# Minibinder design against Pantoea chorismate mutase

The target was chorismate mutase from Pantoea.

Target sequence: MTHFTTILFSSLFVCCNVFAGPVSSVALGTLSTALNERMQVMKEVAGYKAQHHLPIEDLPREQQVMQSMLKNAEQAGLEPHSVEPFVHALMNASKAIQYRYRADWLSVPDNAAVRDLADTRQQIQRLDSQLLNAIGQQLLAGGFPHAERAWLASQLTAANLSEGDKNSLLTSLASIRRSQ

Starting binder, a 63-residue minibinder: VARRDPFDFAYYARELRSAKRALHNNRFFSRGNSEETFEIFKKFRERLARRSGPDNFDFFFAL

Structure prediction before any mutation:
Amino acid sequence: MTHFTTILFSSLFVCCNVFAGPVSSVALGTLSTALNERMQVMKEVAGYKAQHHLPIEDLPREQQVMQSMLKNAEQAGLEPHSVEPFVHALMNASKAIQYRYRADWLSVPDNAAVRDLADTRQQIQRLDSQLLNAIGQQLLAGGFPHAERAWLASQLTAANLSEGDKNSLLTSLASIRRSQ
Amino acid sequence: VARRDPFDFAYYARELRSAKRALHNNRFFSRGNSEETFEIFKKFRERLARRSGPDNFDFFFAL
Repeated sequence: MTHFTTILFSSLFVCCNVFAGPVSSVALGTLSTALNERMQVMKEVAGYKAQHHLPIEDLPREQQVMQSMLKNAEQAGLEPHSVEPFVHALMNASKAIQYRYRADWLSVPDNAAVRDLADTRQQIQRLDSQLLNAIGQQLLAGGFPHAERAWLASQLTAANLSEGDKNSLLTSLASIRRSQ
Repeated sequence: VARRDPFDFAYYARELRSAKRALHNNRFFSRGNSEETFEIFKKFRERLARRSGPDNFDFFFAL
């Protein structure tokens, strides 16, 4: 009897803009948390680099990060070449956030304490492993169709992460494949 | 508007040039997102000029 009202709810959801509603699995939830934390940590990275007069862009370091993340992707059961666009989008978003903080601090200085970069990079390494594992599990749980990507977009709330950065990052998830 | 740290201006000026180079080479921004990356460069440039004072900025960059 009450199950027939489910059809009405489905119709109302389409008409009531329910597409942005939560659609999550454990893996998708883990992925959103790890991504958001990784983006948030870029504030500390930018702060450390500003204090020590270090460049934001470091192409040799970025090449090492790419190689490390492709190894982690393989260990997570992902085909390494399919992950490259995602890693590029992630690093580009990270640099963009750092430059936006740098610009913000020219107008409104921020004296927040910053951890040593080695400690922050250890956190990033753990987050990178967690997000790649979660991607692997989410591909087994239905992958990244439009509803899952829209839900992820709603969870990425880190400051100085733009809609363009989000779009590139989330689009790159659609091309990721498992090794199997 | 004068800054006490002489390396602060030179450091930020170098980073502005590096951001411009990354924009030109499409390394700094997401694919197809050149407008947002251009706004980062523009924001950085405007705020650096304001912080350093117009005389120092105009002299250093010869703009």

All structures and binding effects described here were predicted by computation, and none was measured.

## Binder helices 1 and 2

The first design combined N33Y, in a binder loop, with K43G, in helix 2, and predicted binding was reduced. Neither it nor the starting binder could be placed reliably on the target, so contacts could not explain the difference. The starting binder remained the incumbent.

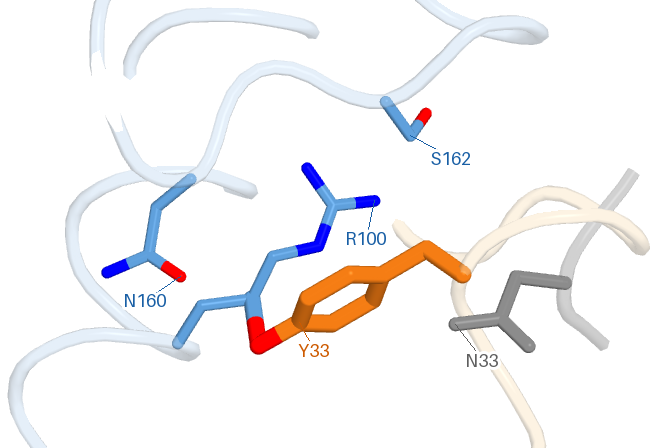
N33Y near target R100, N160 and S162, with the old binder laid onto the new pose; close-ups show the old side chain in gray, the new one in orange and target residues in blue. Throughout, dashed lines are the polar contacts of just the one model drawn; the discussion ignores those that don't recur across predictions.

With Y11E in helix 1 and R47L in helix 2, predicted binding was also reduced. An aromatic ring became an acid and a positive side chain became a hydrocarbon, but the binder's position was still too uncertain to tie either edit to the loss. Both were dropped.

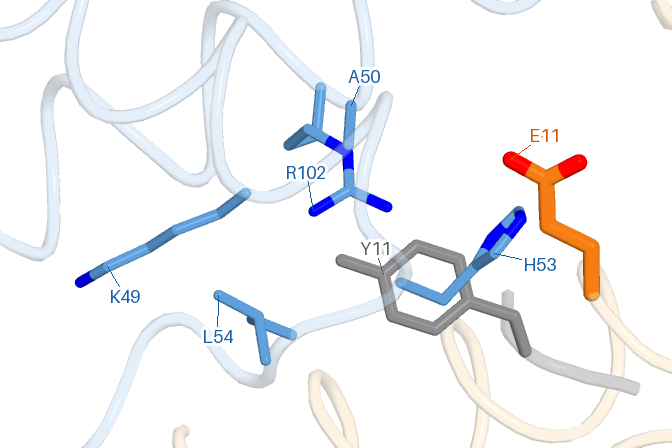
Y11E with target K49, A50, H53, L54 and R102.

E36T and R47N, both in helix 2, left predicted binding essentially unchanged. Shorter, neutral side chains replaced charged ones, but with no dependable pose before or after, this said little about their value in a formed interface. The incumbent stayed.

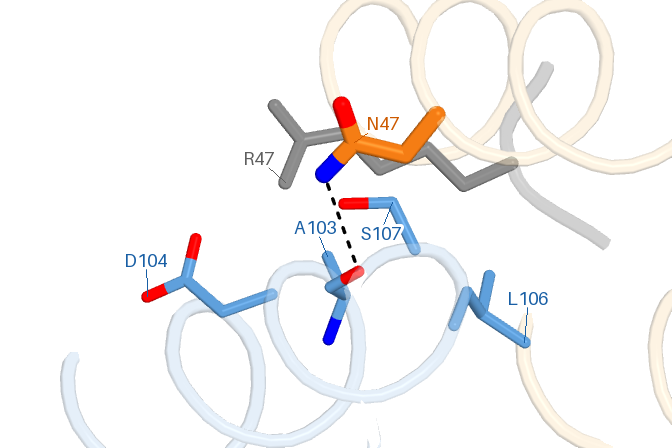
R47N with target A103, D104, L106 and S107.

Pairing Y12F in helix 1 with I40Q in helix 2 reduced predicted binding. The first edit removed a hydroxyl, and the second made a hydrophobic position polar. The binding mode remained unresolved and offered no explanation, and neither edit was kept.

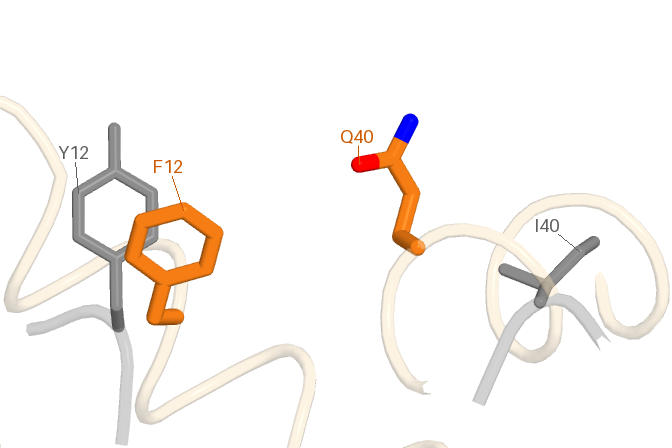
I40Q and Y12F, with the old binder laid onto the new pose and no target residue close enough to be drawn.

The next design carried Y12Q and N25R, both in helix 1, and predicted binding improved. The binder now settled into a well-defined pose. Its Q12 lay against target R102 and L106, while its R25 formed a salt bridge with target E57 and touched target L59. Arginine offers the reach and positive charge that asparagine lacks, and flexible glutamine may have fitted more easily than a tyrosine ring, although their contributions could not be separated. This design became the incumbent.

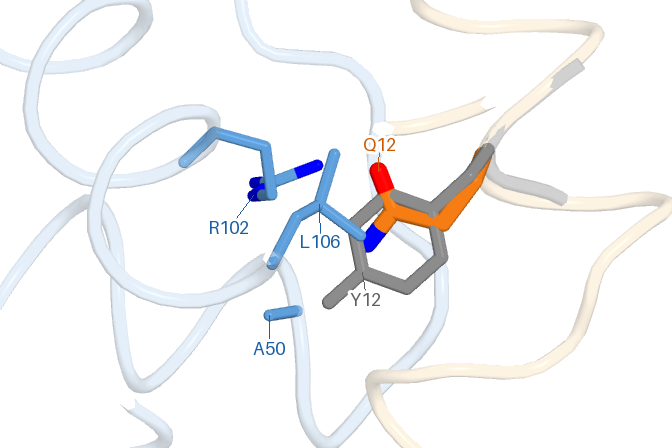
Y12Q with target A50, R102 and L106.

After I40V and R51I in helix 2, the modelled interface deteriorated and the pose became uncertain. In the incumbent, I40 had rested against target A96 and R100, and R51 had both touched target L106 and hydrogen-bonded to its backbone. Valine shortened the first side chain, and isoleucine could not supply that side-chain hydrogen bond. Either loss could have mattered, and the edits were discarded.

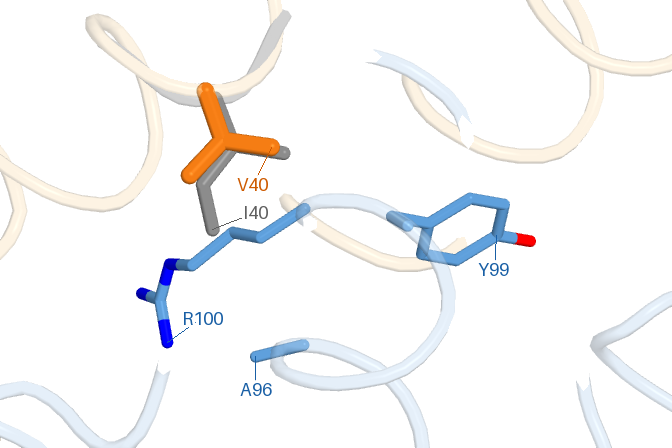
I40V with target A96, Y99 and R100.

## The N-terminal loop and its neighboring helices

R3F in the binder's N-terminal loop, together with S18P in helix 1, sharply reduced predicted binding. R3 had hydrogen-bonded to target Q51 and N111, which a phenyl ring cannot do. S18 had only grazed target E57 and Y99, but proline tends to disrupt a helix, so the damage may have reached the fold itself. No reliable pose remained, and the incumbent stood.

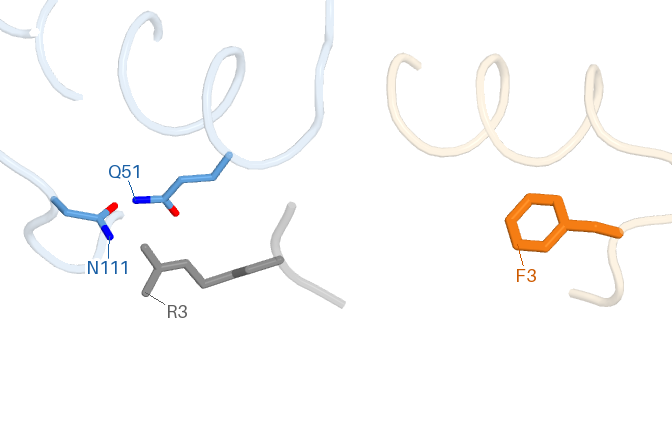
R3F near target Q51 and N111, with the variant laid onto the earlier design's pose.

The helix 1 edits Y11M and A19G made the modelled interface deteriorate severely, and were not kept. Binder Y11 had nestled against target A50, H53 and R102, with hydrogen bonds to R102 and to the backbone of target K49 and L54. Methionine has neither the ring nor the hydroxyl for that role. Glycine also removed the methyl group with which A19 met target Y99, and may have loosened the helix. The binder lost its defined position.

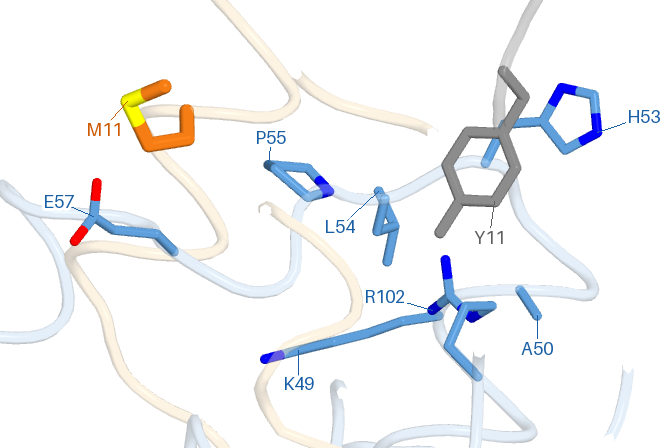
Y11M near target K49, A50, H53, L54 and R102, with the variant laid onto the earlier design's pose.

Predicted binding was reduced when R3D in the loop accompanied F28A in helix 1. Aspartate reversed the charge and was probably too short to reproduce the hydrogen bonds from R3 to target Q51 and N111. Alanine removed the ring that had leaned on target Y99. The pose was too uncertain to show which mattered, and the design was set aside.

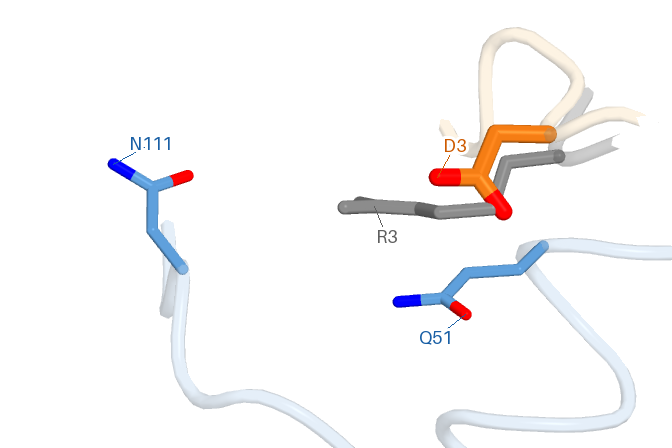
R3D with target Q51 and N111.

E15S in helix 1 and R47A in helix 2 brought a large reduction in predicted binding. Binder E15 had lain against target P55 and hydrogen-bonded to the backbone of target I56. Binder R47 had stretched across target A103, L106 and S107, forming a salt bridge with target D104 and hydrogen bonds to S107 and the A103 backbone. Truncating both side chains probably removed attachment points from both helices at once. The pose could no longer be trusted, and the incumbent was retained.

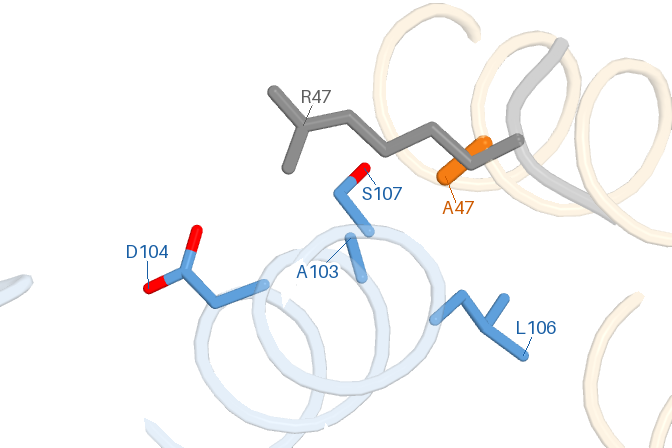
R47A with target A103, D104, L106 and S107.

With R3H in the loop and L48R in helix 2, the modelled interface deteriorated greatly. Histidine can form hydrogen bonds, but may not have reached target Q51 and N111 as arginine had. L48 had made a hydrophobic contact with target L106, where a charged group was probably a poor match. The binder had no clear placement, and neither edit went forward.

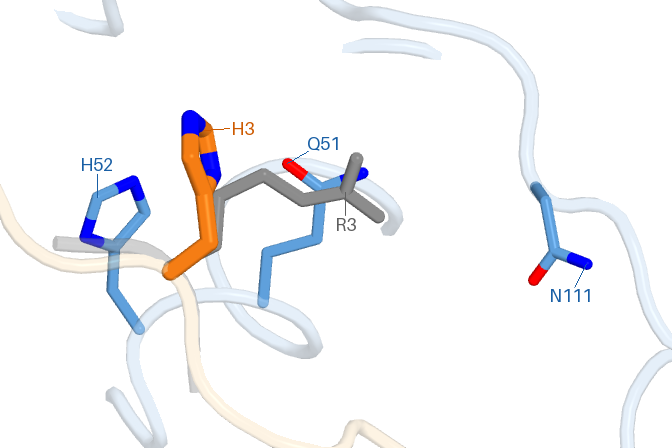
R3H with target Q51, H52 and N111.

## Binder positions facing target A96 to P109

Q12V in helix 1 and I40L in helix 2 reduced predicted binding and were dropped. Short, branched valine replaced the glutamine that had extended to target R102 and L106. Leucine kept the size and hydrophobicity of I40 but changed its branching beside target A96 and R100. Shape may have mattered at either site, though no firm pose survived to confirm it.

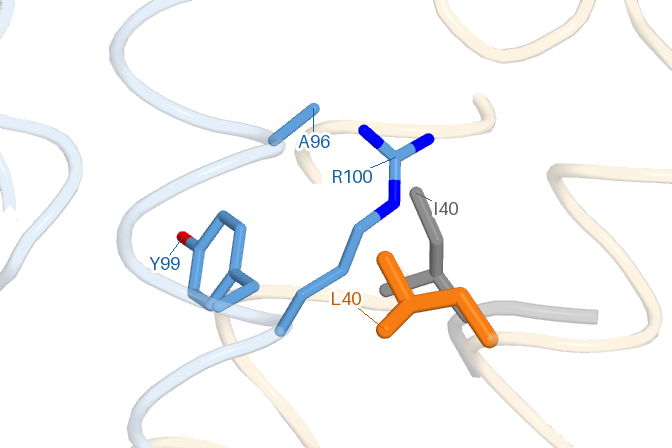
I40L with target A96, Y99 and R100.

Combining D8G in the N-terminal loop with R47Q in helix 2 reduced predicted binding substantially. Glycine removed the side chain that had touched target H53 and probably made the loop more flexible. Glutamine can still donate hydrogen bonds, but it has no charge with which to replace the salt bridge from R47 to target D104. The pose became unreliable, and the incumbent held.

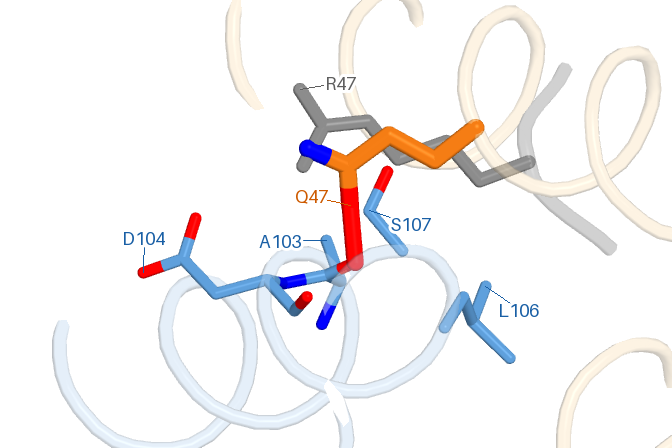
R47Q with target A103, D104, L106 and S107.

For F7M in the loop and R51L in helix 2, predicted binding was reduced. The ring of F7 had sat against target W105 and P109, surfaces that generally suit an aromatic partner. Leucine, like isoleucine earlier, could not reproduce the hydrogen bond from R51 to the backbone of target L106, which suggested that hydrophobic contact alone might not suffice there. The binding mode was left in doubt, and both edits were rejected.

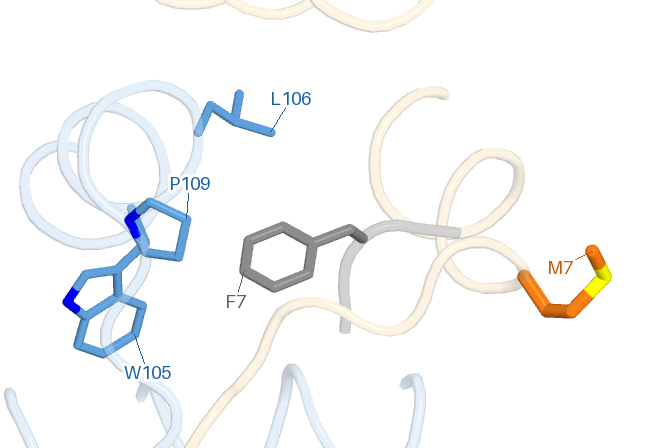
F7M near target W105, L106 and P109, with the variant laid onto the earlier design's pose.

The modelled interface deteriorated with D5N in the loop and S18A in helix 1, and the pose again became uncertain. The old contacts did not readily explain this. D5 had hydrogen-bonded to target H53 through its own backbone, which asparagine retains, and S18 had only brushed target E57 and Y99. The incumbent was kept.

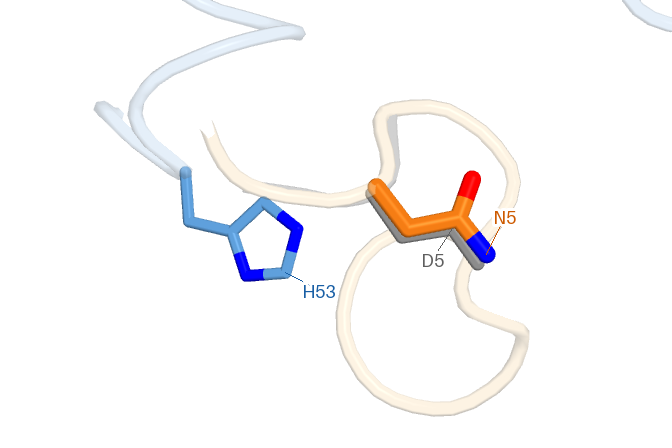
D5N with target H53.

A19L and F28L, both in helix 1, improved predicted binding greatly. Binder L19 met target Y99 as alanine had, but offered the ring a larger hydrophobic surface. L28 made no lasting target contact, whereas F28 had also touched Y99. In helix 2, the unedited E36 gained a salt bridge with target R100 and a contact with target G164. Moving bulk from position 28 to position 19 may have seated the binder better, but neither edit was tested alone. Both were carried forward in the new incumbent.

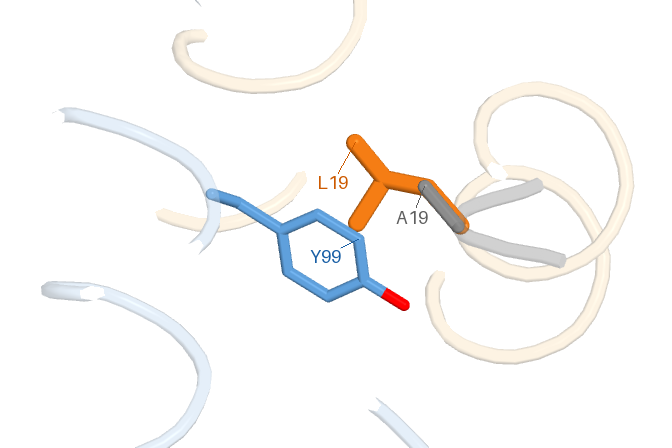
A19L with target Y99.

## The binder's C-terminal end and helix 2

F57R in helix 3 and L63V at the C-terminus reduced predicted binding. Neither position touched the target consistently before or after, yet binder Q12 lost its contact with target R102, and binder R47 no longer lay against target S107. The effect was presumably indirect, perhaps through altered packing within the binder. The edits were not adopted.

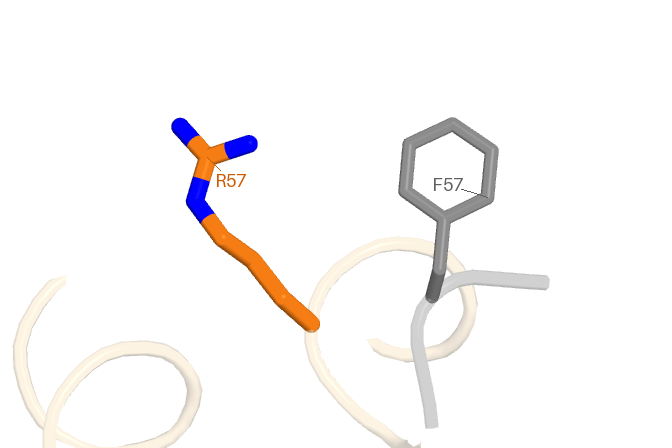
F57R, with no target residue close enough to be drawn.

E36N and R47Q, both in helix 2, caused a steep reduction in predicted binding. E36 had formed a salt bridge with target R100, hydrogen-bonded to target S162 and touched target G164; N36 instead made hydrogen bonds to target R100 and D165. Q47 kept only the contact with target L106, giving up the salt bridge with target D104 and the interactions with target A103 and S107. Neutral amides thus seemed poor substitutes for this pair of longer, charged side chains, and the incumbent stayed.

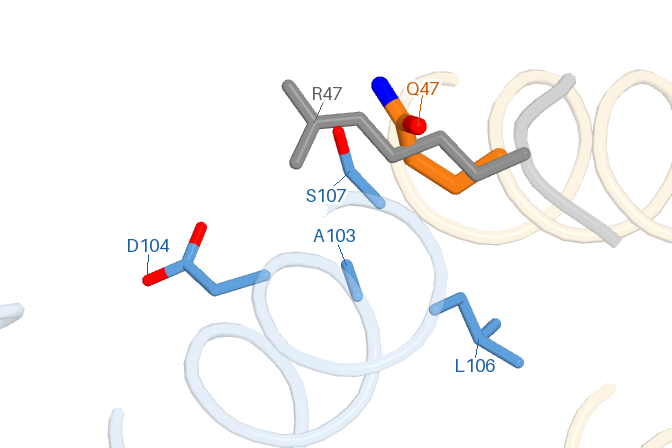
R47Q with target A103, D104, L106 and S107.

## What the predictions favored against this target

The best design overall carried Y12Q, A19L, N25R and F28L. Its predicted binding was greatly improved over the start, and its interface was modelled with confidence.

Final sequence: VARRDPFDFAYQARELRSLKRALHRNRLFSRGNSEETFEIFKKFRERLARRSGPDNFDFFFAL

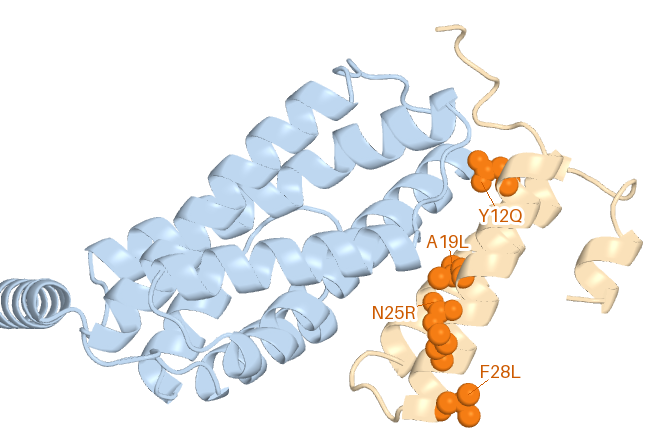
The whole final complex, with the target in pale blue, the binder in pale orange and side chains that differ from the start as orange spheres.

Because edits always came in pairs, the preferences at single positions remained inferences. The predictions favored a hydrophobic center along the target helix bearing A96, Y99 and L106. Binder L19 met target Y99, binder I40 covered target A96, Y99 and R100, and binder F44 lay against target Y99, R102 and L106. Binder F7, Q12 and L48 also gathered around target L106, suggesting a use for an aromatic ring, a flexible polar side chain and an aliphatic one, respectively.

Around that center, the predictions favored complementary charges: binder R25 opposite target E57, binder E36 opposite target R100, and binder R47 opposite target D104. They also favored side chains able to hydrogen-bond to the target's backbone, with binder Y11 reaching K49 and L54, binder E15 reaching I56, binder R47 reaching A103 and binder R51 reaching L106. The binder's N-terminal loop ran along target A50 to H53, and every design that replaced its R3 had reduced predicted binding.

Once a pose had formed, the predictions disfavored designs that neutralized binder E36 or R47, removed the Y11 ring, reshaped I40, made position 51 purely hydrophobic or put a charge at position 48. Proline or glycine in helix 1 accompanied large predicted losses, and even edits to the binder's C-terminal end, which made no steady contact with the target, carried a predicted cost.